The starting design was a 64-residue minibinder that laid two helices across the strands and adjoining loops of an opacity protein-like surface antigen from Sphaerotilaceae. All structures and outcomes described here were predicted by a model, and none was measured experimentally.

Target sequence: MQHQSRASSASRKSRADIRLIAAALLGLTALTSTEASAQVALSQPYVTAGYASFEGFSGGLYLGGGAKLGTLSSLFKLNVPGDLSVEGRYASASDSSYGLDLKATSFEGVAVANYPISPVFSAIAYAGLGMLKSDVSFSFGGITSKGSASTTELIGGVGVQYEVIPRLKVEARLGLLGYGSTTTVGAQYRF

Starting binder sequence: NNRKYFEDFIQILKKAAKELKAIIKKLESSDNPDDEENKKYLKKAKKMYKFLMKFLKKQEKALQ

In silico complex, binder last:
């Protein structure tokens, strides 16, 4: 009997989610090894993950990564401490009840400025582009209803980071520009 | 601004709510109102509608 197909199917779903996460992490890490940015070199890659708020949903998760683009002083010819990074984030939330499915998904690409306040505490500001898509669907009594709405907008906001141990930070961000306020709380690991 | 996005999503949610309410009305007017299977489906449909309307109100509040 082909039996292992049901266990394989459940395992396949988990492995598909892990493969997406691994591919995103590998893709972001590979950006630091390219020579396409000879004038500006990506370094110190990082991953980030945590909780994201989506309007009306009970909760959501985000996953992302990025790398240092340079120091604020060298990139902008300023006499200030701090770094500028590029970062991508994926976030999703879903609620299901009684056969009704609601989902929100976002993809964001931002520049993140980090300004050290102390050796372990930093303020951040970010700006970039984001896409948000929300979906509703249900199927009941032979009737199916589906719908989605999406937007792509300039986004931006502010946040704080605290270095808990070397290379590991916790952070919180508040979105100020673009689609709905998106508050995130999570962690960053820098390689 | 993202007002159009929220307005579009709210209209989609309202359409889904109208369709679900129509299902509830059909179940309430069934020729066999005491059928246990119809009572089960009606209860489920009403819970689904309540959840959807709660979510819709949250979205409308966010638009303000």
């Amino acid at each position: 009997m082909q039996h292992q197909s049901r266990a394989s199917s459940a395992s396949r779903k988990s492995r598909a989610d892990i493969r997406l996460i691994a591919a995103a992490l590998l893709g972001l890490t590979a950006l630091t090894s390219t020579e396409a940015s000879a004038q500006v070199a990506l370094s110190q890659p990082y991953v980030t993950a945590g909780y994201a708020s989506f309007e009306g949903f009970s909760g959501g998760l985000y996953l992302g990564g990025g790398a240092k683009l340079g120091t604020l002083s060298s990139l902008f010819k300023l006499n200030v401490p701090g770094d500028l990074s590029v970062e991508g984030r994926y976030a999703s939330a879903s609620d299901s009840s009684y056969g009704l499915d609601l989902k929100a998904t976002s993809f964001e690409g931002v520049a993140v400025a980090n300004y050290p306040i102390s050796p372990v505490f930093s303020a951040i500001a970010y700006a970039g582009l984001g896409m948000l898509k929300s979906d509703v669907s249900f199927s009941f009594g032979g009737i199916t209803s589906k719908g989605s709405a999406s937007t792509t907008e300039l986004i931006g906001g502010v946040g704080v980071q605290y270095e808990v141990i070397p290379r590991l930070k916790v952070e919180a961000r508040l979105g100020l520009l673009g689609y709905g306020s998106t508050t995130t709380v999570g962690a960053q690991y820098r390689f | 601004n993202n007002r159009k996005y929220f307005e579009d999503f709210i209209q989609i949610l309202k359409k889904a709510a109208k369709e679900l309410k129509a299902i509830i009305k059909k179940l309430e007017s069934s020729d066999n109102p005491d059928d246990e299977e119809n009572k089960k489906y009606l209860k489920k449909a009403k819970k689904m509608y309540k959840f959807l309307m709660k979510f819709l109100k949250k979205q409308e509040k966010a638009l303000q």

The binder's first helix ran along target Leu132, Ser134, Val136 and Phe138 and the neighboring stretch from Ser145 to Thr151. The second covered target Tyr98, Leu100 and Leu102 and reached the loop from Glu55 to Phe57. Both helices met target Phe140.

The first step, Leu13→Met in the binder's first helix, was expected to hurt binding. Leucine had rested against target Val136, whereas the methionine variant could not be placed reliably on the target. The change was dropped.

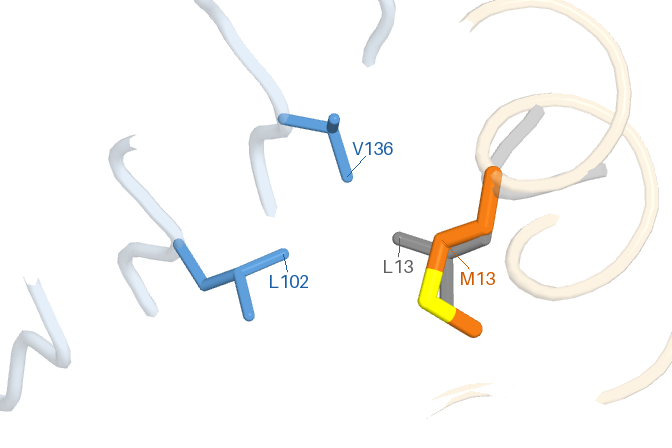
Binder Leu13→Met beside target Leu102 and Val136, with the old side chain in gray, the new one in orange and target residues in blue. Each close-up shows one of several predicted models, with close polar atoms joined by dashes; a bond that most other predictions lack is treated as absent in the text.

Phe9→Trp, on the same helix, was predicted to boost binding greatly. Phenylalanine had touched target Ser134 and Ala149; tryptophan kept both and added Leu102, Asp135 and Val136. Its larger ring probably covered more of the strand surface, where the small serine and alanine leave room. Elsewhere, binder Asn2 gained target Glu153 and binder Phe6 lost target Glu55. This became the best design so far.

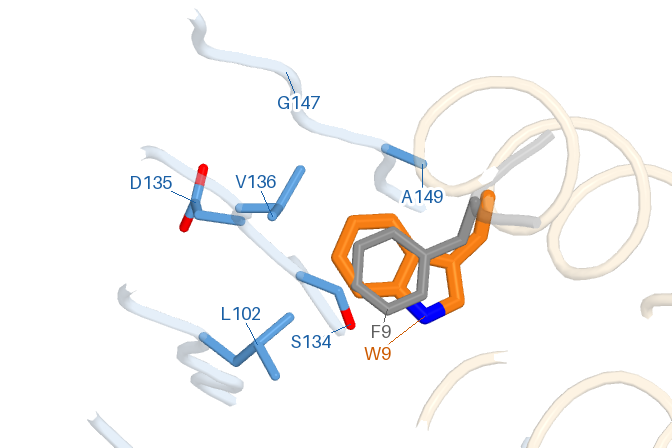
Binder Phe9→Trp among target Leu102, Ser134, Asp135, Val136 and Ala149.

With Trp9→His, the design was far less likely to bind, by the model. The broad contact made by tryptophan gave way to an uncertain binding position, suggesting that a smaller, more polar ring served this patch poorly. Tryptophan stayed.

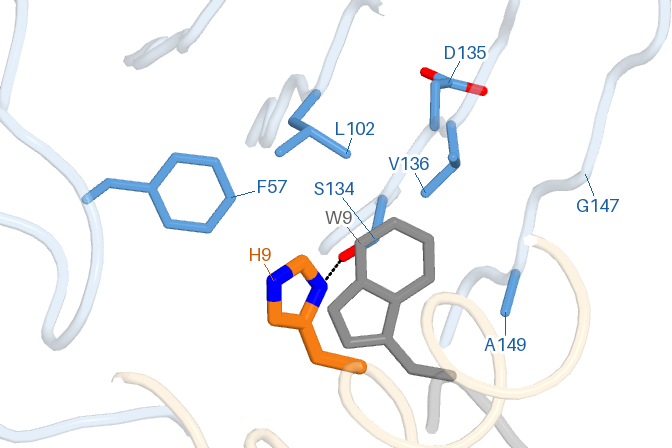
Binder Trp9→His with target Leu102, Ser134, Val136 and Ala149.

Leu13→Met was then repeated in the presence of binder Trp9 and was predicted to diminish binding. Methionine only grazed target Leu102 and Val136, whereas leucine had sat against Val136. Branched leucine may fit there better than a flexible, unbranched chain, and it was retained.

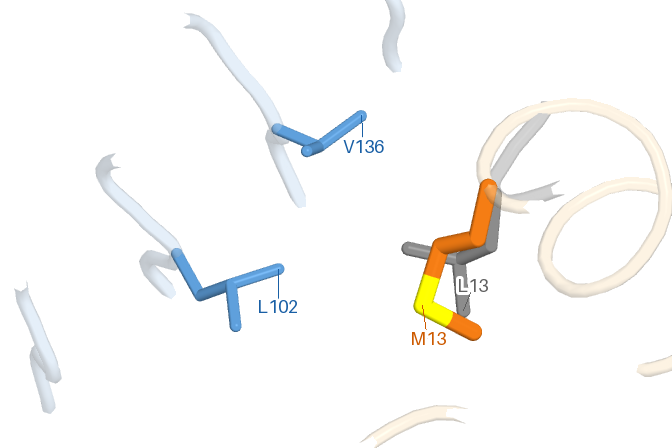
Binder Leu13→Met near target Leu102 and Val136.

Tyr5→Met, early in the first helix, was predicted to destabilize the complex. Methionine preserved the contacts with target Leu132, Ala149, Ser150 and Thr151 but lacked tyrosine's hydrogen bond to Ser134. Losing that bond, the flat ring or both plausibly explained the cost, and the change was discarded.

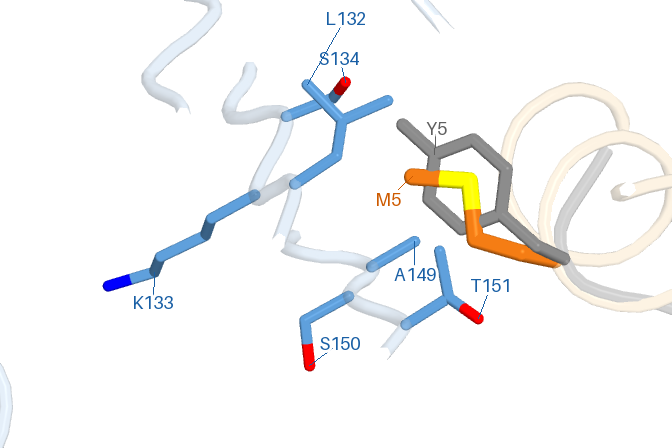
Binder Tyr5→Met with target Leu132, Ser134 and Ala149 to Thr151.

The next step combined Phe6→Val and Leu20→Trp in the first helix with Phe55→Tyr in the second, and was predicted to be severely damaging. Beforehand, binder Phe6 had no stable partner, binder Leu20 touched target Phe138, and binder Phe55 lay against target Gly56, Phe57 and Leu102. Afterward, the model found no reliable arrangement of the complex. No single change could be blamed, and none was kept.

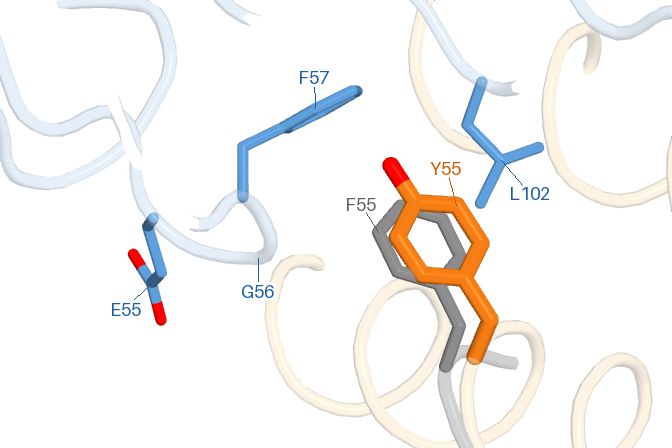
Binder Phe55→Tyr beside target Glu55, Gly56, Phe57 and Leu102.

Asn1→Ser at the binder's tip, together with Lys44→Val and Phe51→Met in the second helix, was predicted to be tolerated, with little net effect. Serine brushed target Thr151 and Glu153, where asparagine had made no lasting contact. Valine kept target Phe140 but lost Tyr98, and methionine kept target Ser97 and Leu100 but lost Leu102. Binder Trp9, Met48 and Leu52 also shed contacts, so the contacts did not explain the neutral outcome. The set was not adopted.

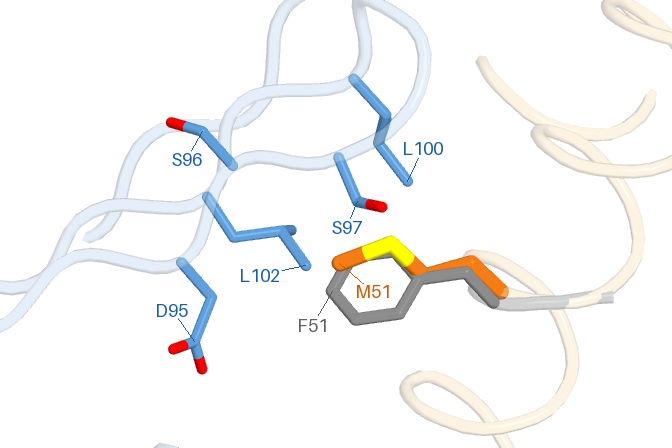
Binder Phe51→Met with target Asp95, Ser97, Leu100 and Leu102.

Tyr5→Ile was expected to hurt binding badly. Tyrosine had combined packing with its hydrogen bond to target Ser134, while the isoleucine variant had no dependable placement. A short chain branched near the backbone probably could not reproduce tyrosine's reach, and tyrosine remained.

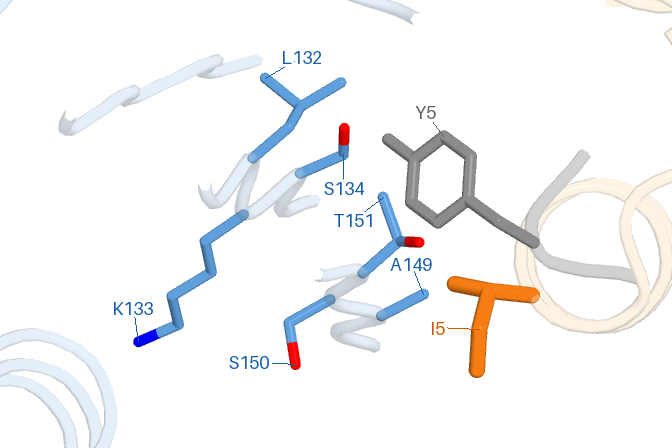
Binder Tyr5→Ile near target Leu132, Ser134, Ala149 and Thr151.

Leu20→Ile, farther along the first helix, was predicted to be advantageous. Both side chains leaned on target Phe138, and binder Glu19 now touched that ring too. Isoleucine is similar to leucine in size and hydrophobicity, so its different branching may have improved the local fit. The variant became the best design so far.

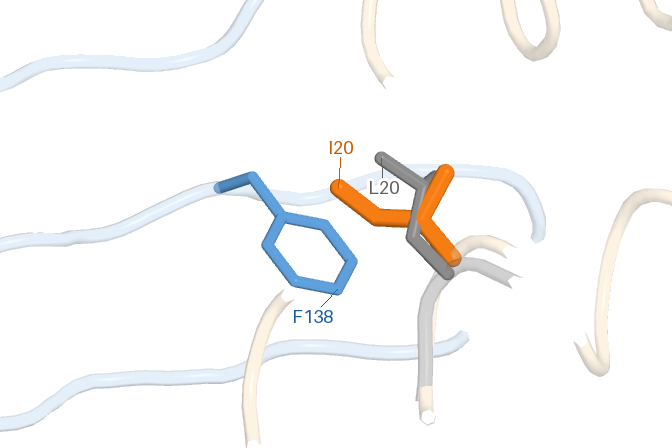
Binder Leu20→Ile beside target Phe138.

Combining Tyr5→Ile, Ile12→Leu and Lys47→Asn was predicted to destabilize the complex strongly. Binder position 5 lost target Leu132 and the hydrogen bond to Ser134, position 12 lost target Ala149, and position 47 still touched target Tyr98. Binder Ala16 gained target Phe138. The earlier result for Tyr5→Ile alone made it the likeliest cause, although the other changes were not isolated. All were discarded.

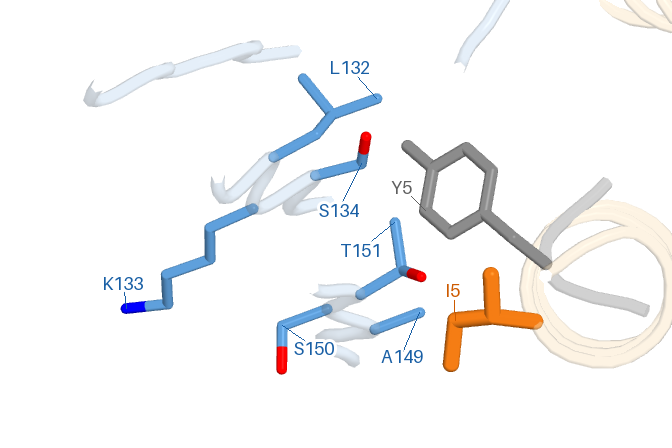
Binder Tyr5→Ile with target Leu132 to Ser134 and Ala149 to Thr151.

Phe51→His left the design about as likely to bind, by the model. This second-helix position kept target Asp95 and Ser97, exchanged Leu100 and Leu102 for Tyr98, and formed a hydrogen bond to Asp95. The polar interaction may have offset the lost hydrophobic packing. Phenylalanine was retained.

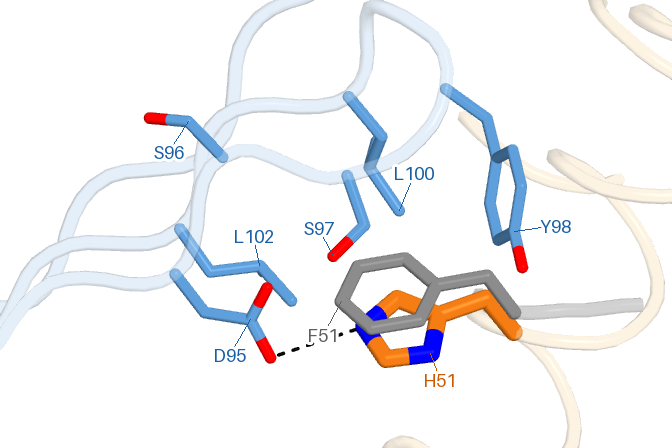
Binder Phe51→His among target Asp95, Ser97, Tyr98, Leu100 and Leu102.

Ala16→Val, midway along the first helix, was expected neither to help nor to hurt appreciably. Valine reached target Val136 and Phe138, which alanine had only skimmed, and binder Met48 gained target Ser97. However, binder Ile12 lost target Ala149 and binder Glu19 lost target Phe138, perhaps canceling the gains. The change was not kept.

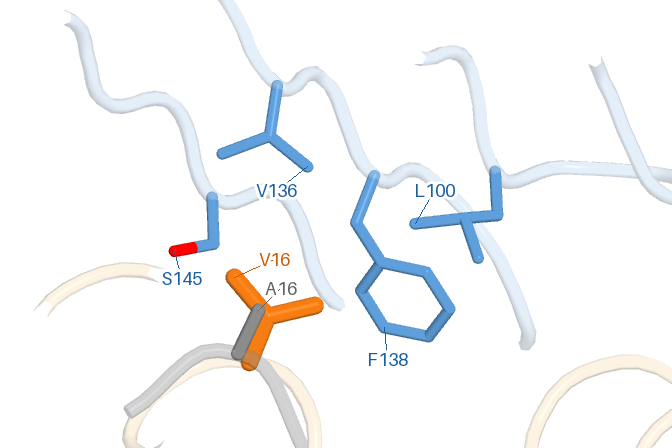
Binder Ala16→Val with target Leu100, Val136, Phe138 and Ser145.

In the second helix, Tyr41→Asn was predicted to be tolerated without benefit. Asparagine touched target Phe140 as tyrosine had, suggesting that an aromatic ring was not essential at this position. The best design so far was unchanged.

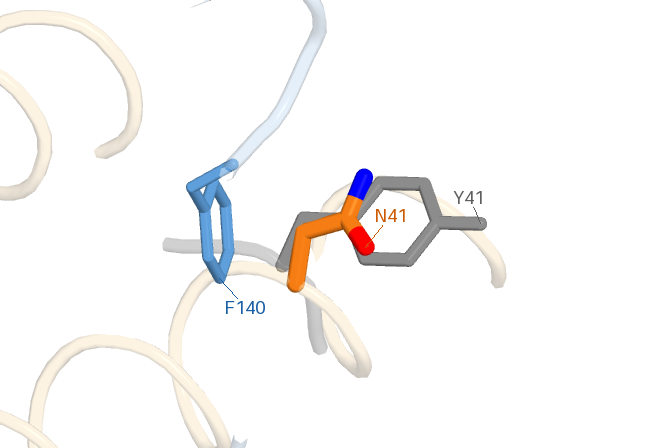
Binder Tyr41→Asn next to target Phe140.

Leu27→Thr, Lys58→Pro and Gln59→Leu together were predicted to diminish binding sharply. Binder position 27, late in the first helix, lost target Phe140. Late in the second, position 58 lost target Gly56, position 59 lost its hydrogen bond to the backbone of target Glu55, and binder Ala62 also left Glu55. New contacts with target Gly141 and Asp95 did not compensate. Proline may have distorted the helix, but its effect was not separated from the others, and the set was rejected.

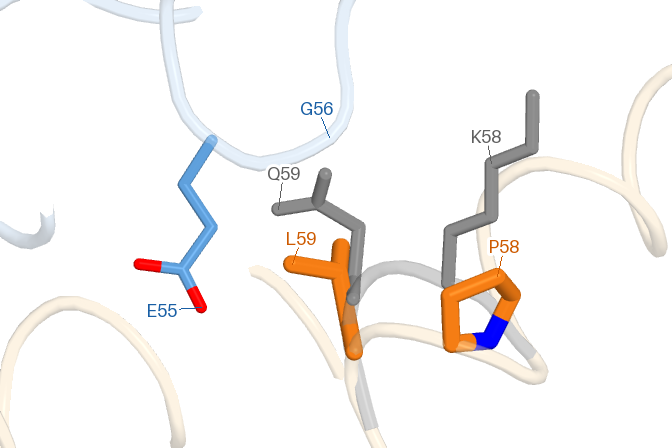
Binder Lys58→Pro and Gln59→Leu near target Glu55 and Gly56.

Asn2→Tyr and Ile12→Val in the first helix, with Lys47→Gly in the second, were predicted to stabilize the complex. Asparagine had touched target Glu153; tyrosine made a backbone hydrogen bond with it and lay against target loop residues Tyr179 and Gly180. Valine kept target Gly147 and Ser148 but lost Ala149, glycine retained only a faint contact with target Tyr98, and binder Lys58 lost target Gly56. The added aromatic packing might have outweighed these losses, though no change was tested alone. All three were carried forward.

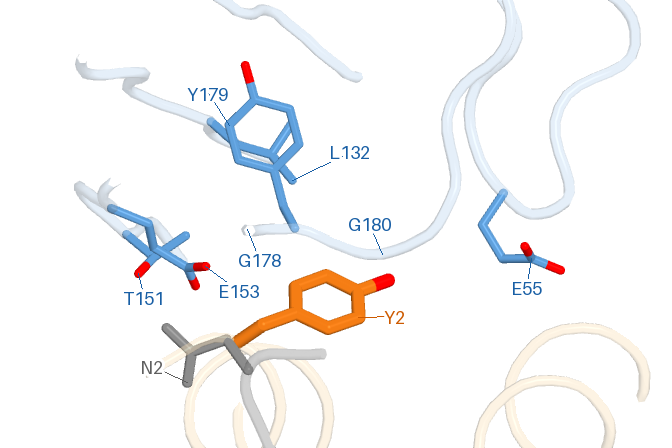
Binder Asn2→Tyr with target Glu153, Gly178, Tyr179 and Gly180.

A step joining Ala16→Val, Pro33→Ala and Ala45→Ser was predicted to leave binding essentially unchanged. Valine added target Phe138 to the existing Val136 contact, while binder Val12 lost target Ser148. Binder position 33, in a loop, had no stable target contact with either side chain, and position 45 stayed on target Phe140. These changes were not adopted.

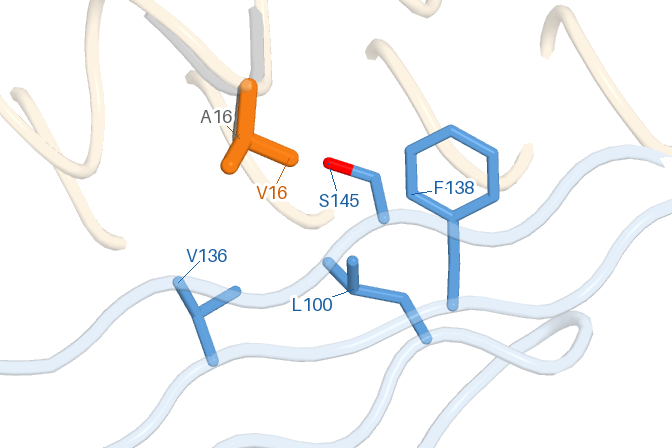
Binder Ala16→Val beside target Val136 and Phe138.

Ala45→Ser alone was also predicted to be tolerated, with no clear gain. Both small side chains touched target Phe140, so the added hydroxyl apparently mattered little at this second-helix position. Alanine stayed.

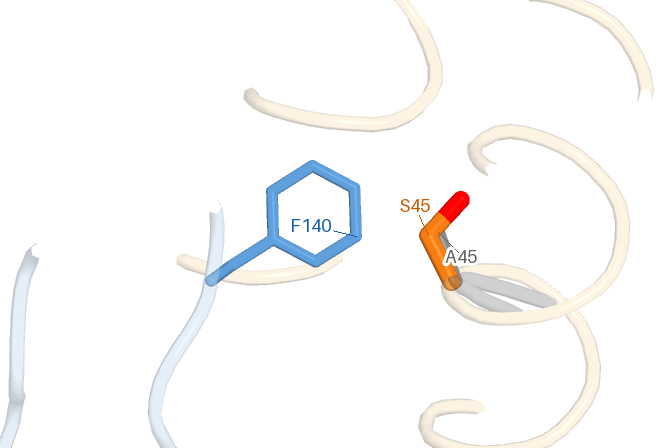
Binder Ala45→Ser beside target Phe140.

The best design overall carried Asn2→Tyr, Phe9→Trp, Ile12→Val, Leu20→Ile and Lys47→Gly. By the model, it was far more likely to bind than the starting design, and its interface was predicted with confidence.

Final binder sequence: NYRKYFEDWIQVLKKAAKEIKAIIKKLESSDNPDDEENKKYLKKAKGMYKFLMKFLKKQEKALQ

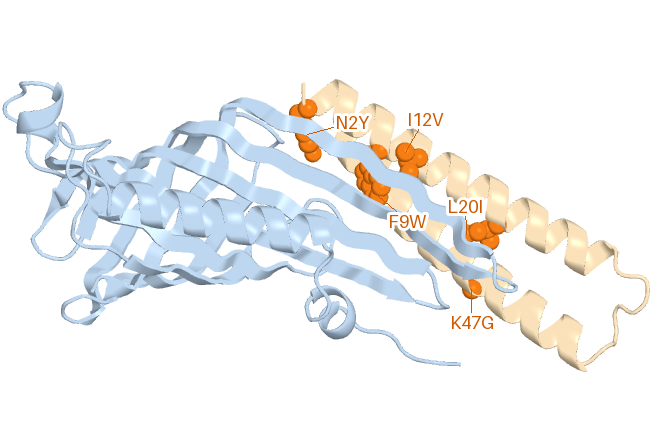
The final complex, with the target in pale blue, the binder in pale orange and side chains that differ from the start as orange spheres.

The predictions favored large aromatic side chains where the first helix crossed the target's strands: binder Trp9 spanning target Leu102, Val136 and Ala149, and binder Tyr5 packing nearby while hydrogen bonding to target Ser134. They also preferred branched hydrophobic residues, with binder Leu13 on target Val136 and binder Ile20 on target Phe138. Binder Tyr2 against target Tyr179 was favored only as part of a combination. In the second helix, binder Met48, Phe51 and Phe55 covered the hydrophobic surface around target Leu100 and Leu102, and binder Gln59 bonded to the backbone of target Glu55, although none of these was shown to be individually necessary.

Binder positions 16, 41, 45 and 51 accepted the alternatives tried without predicted gain. The model disfavored histidine at position 9, methionine or isoleucine at position 5, and methionine at position 13. It also disfavored the combination that included tryptophan at position 20, and the one that placed proline in the second helix and gave up contacts with target Glu55 and Gly56.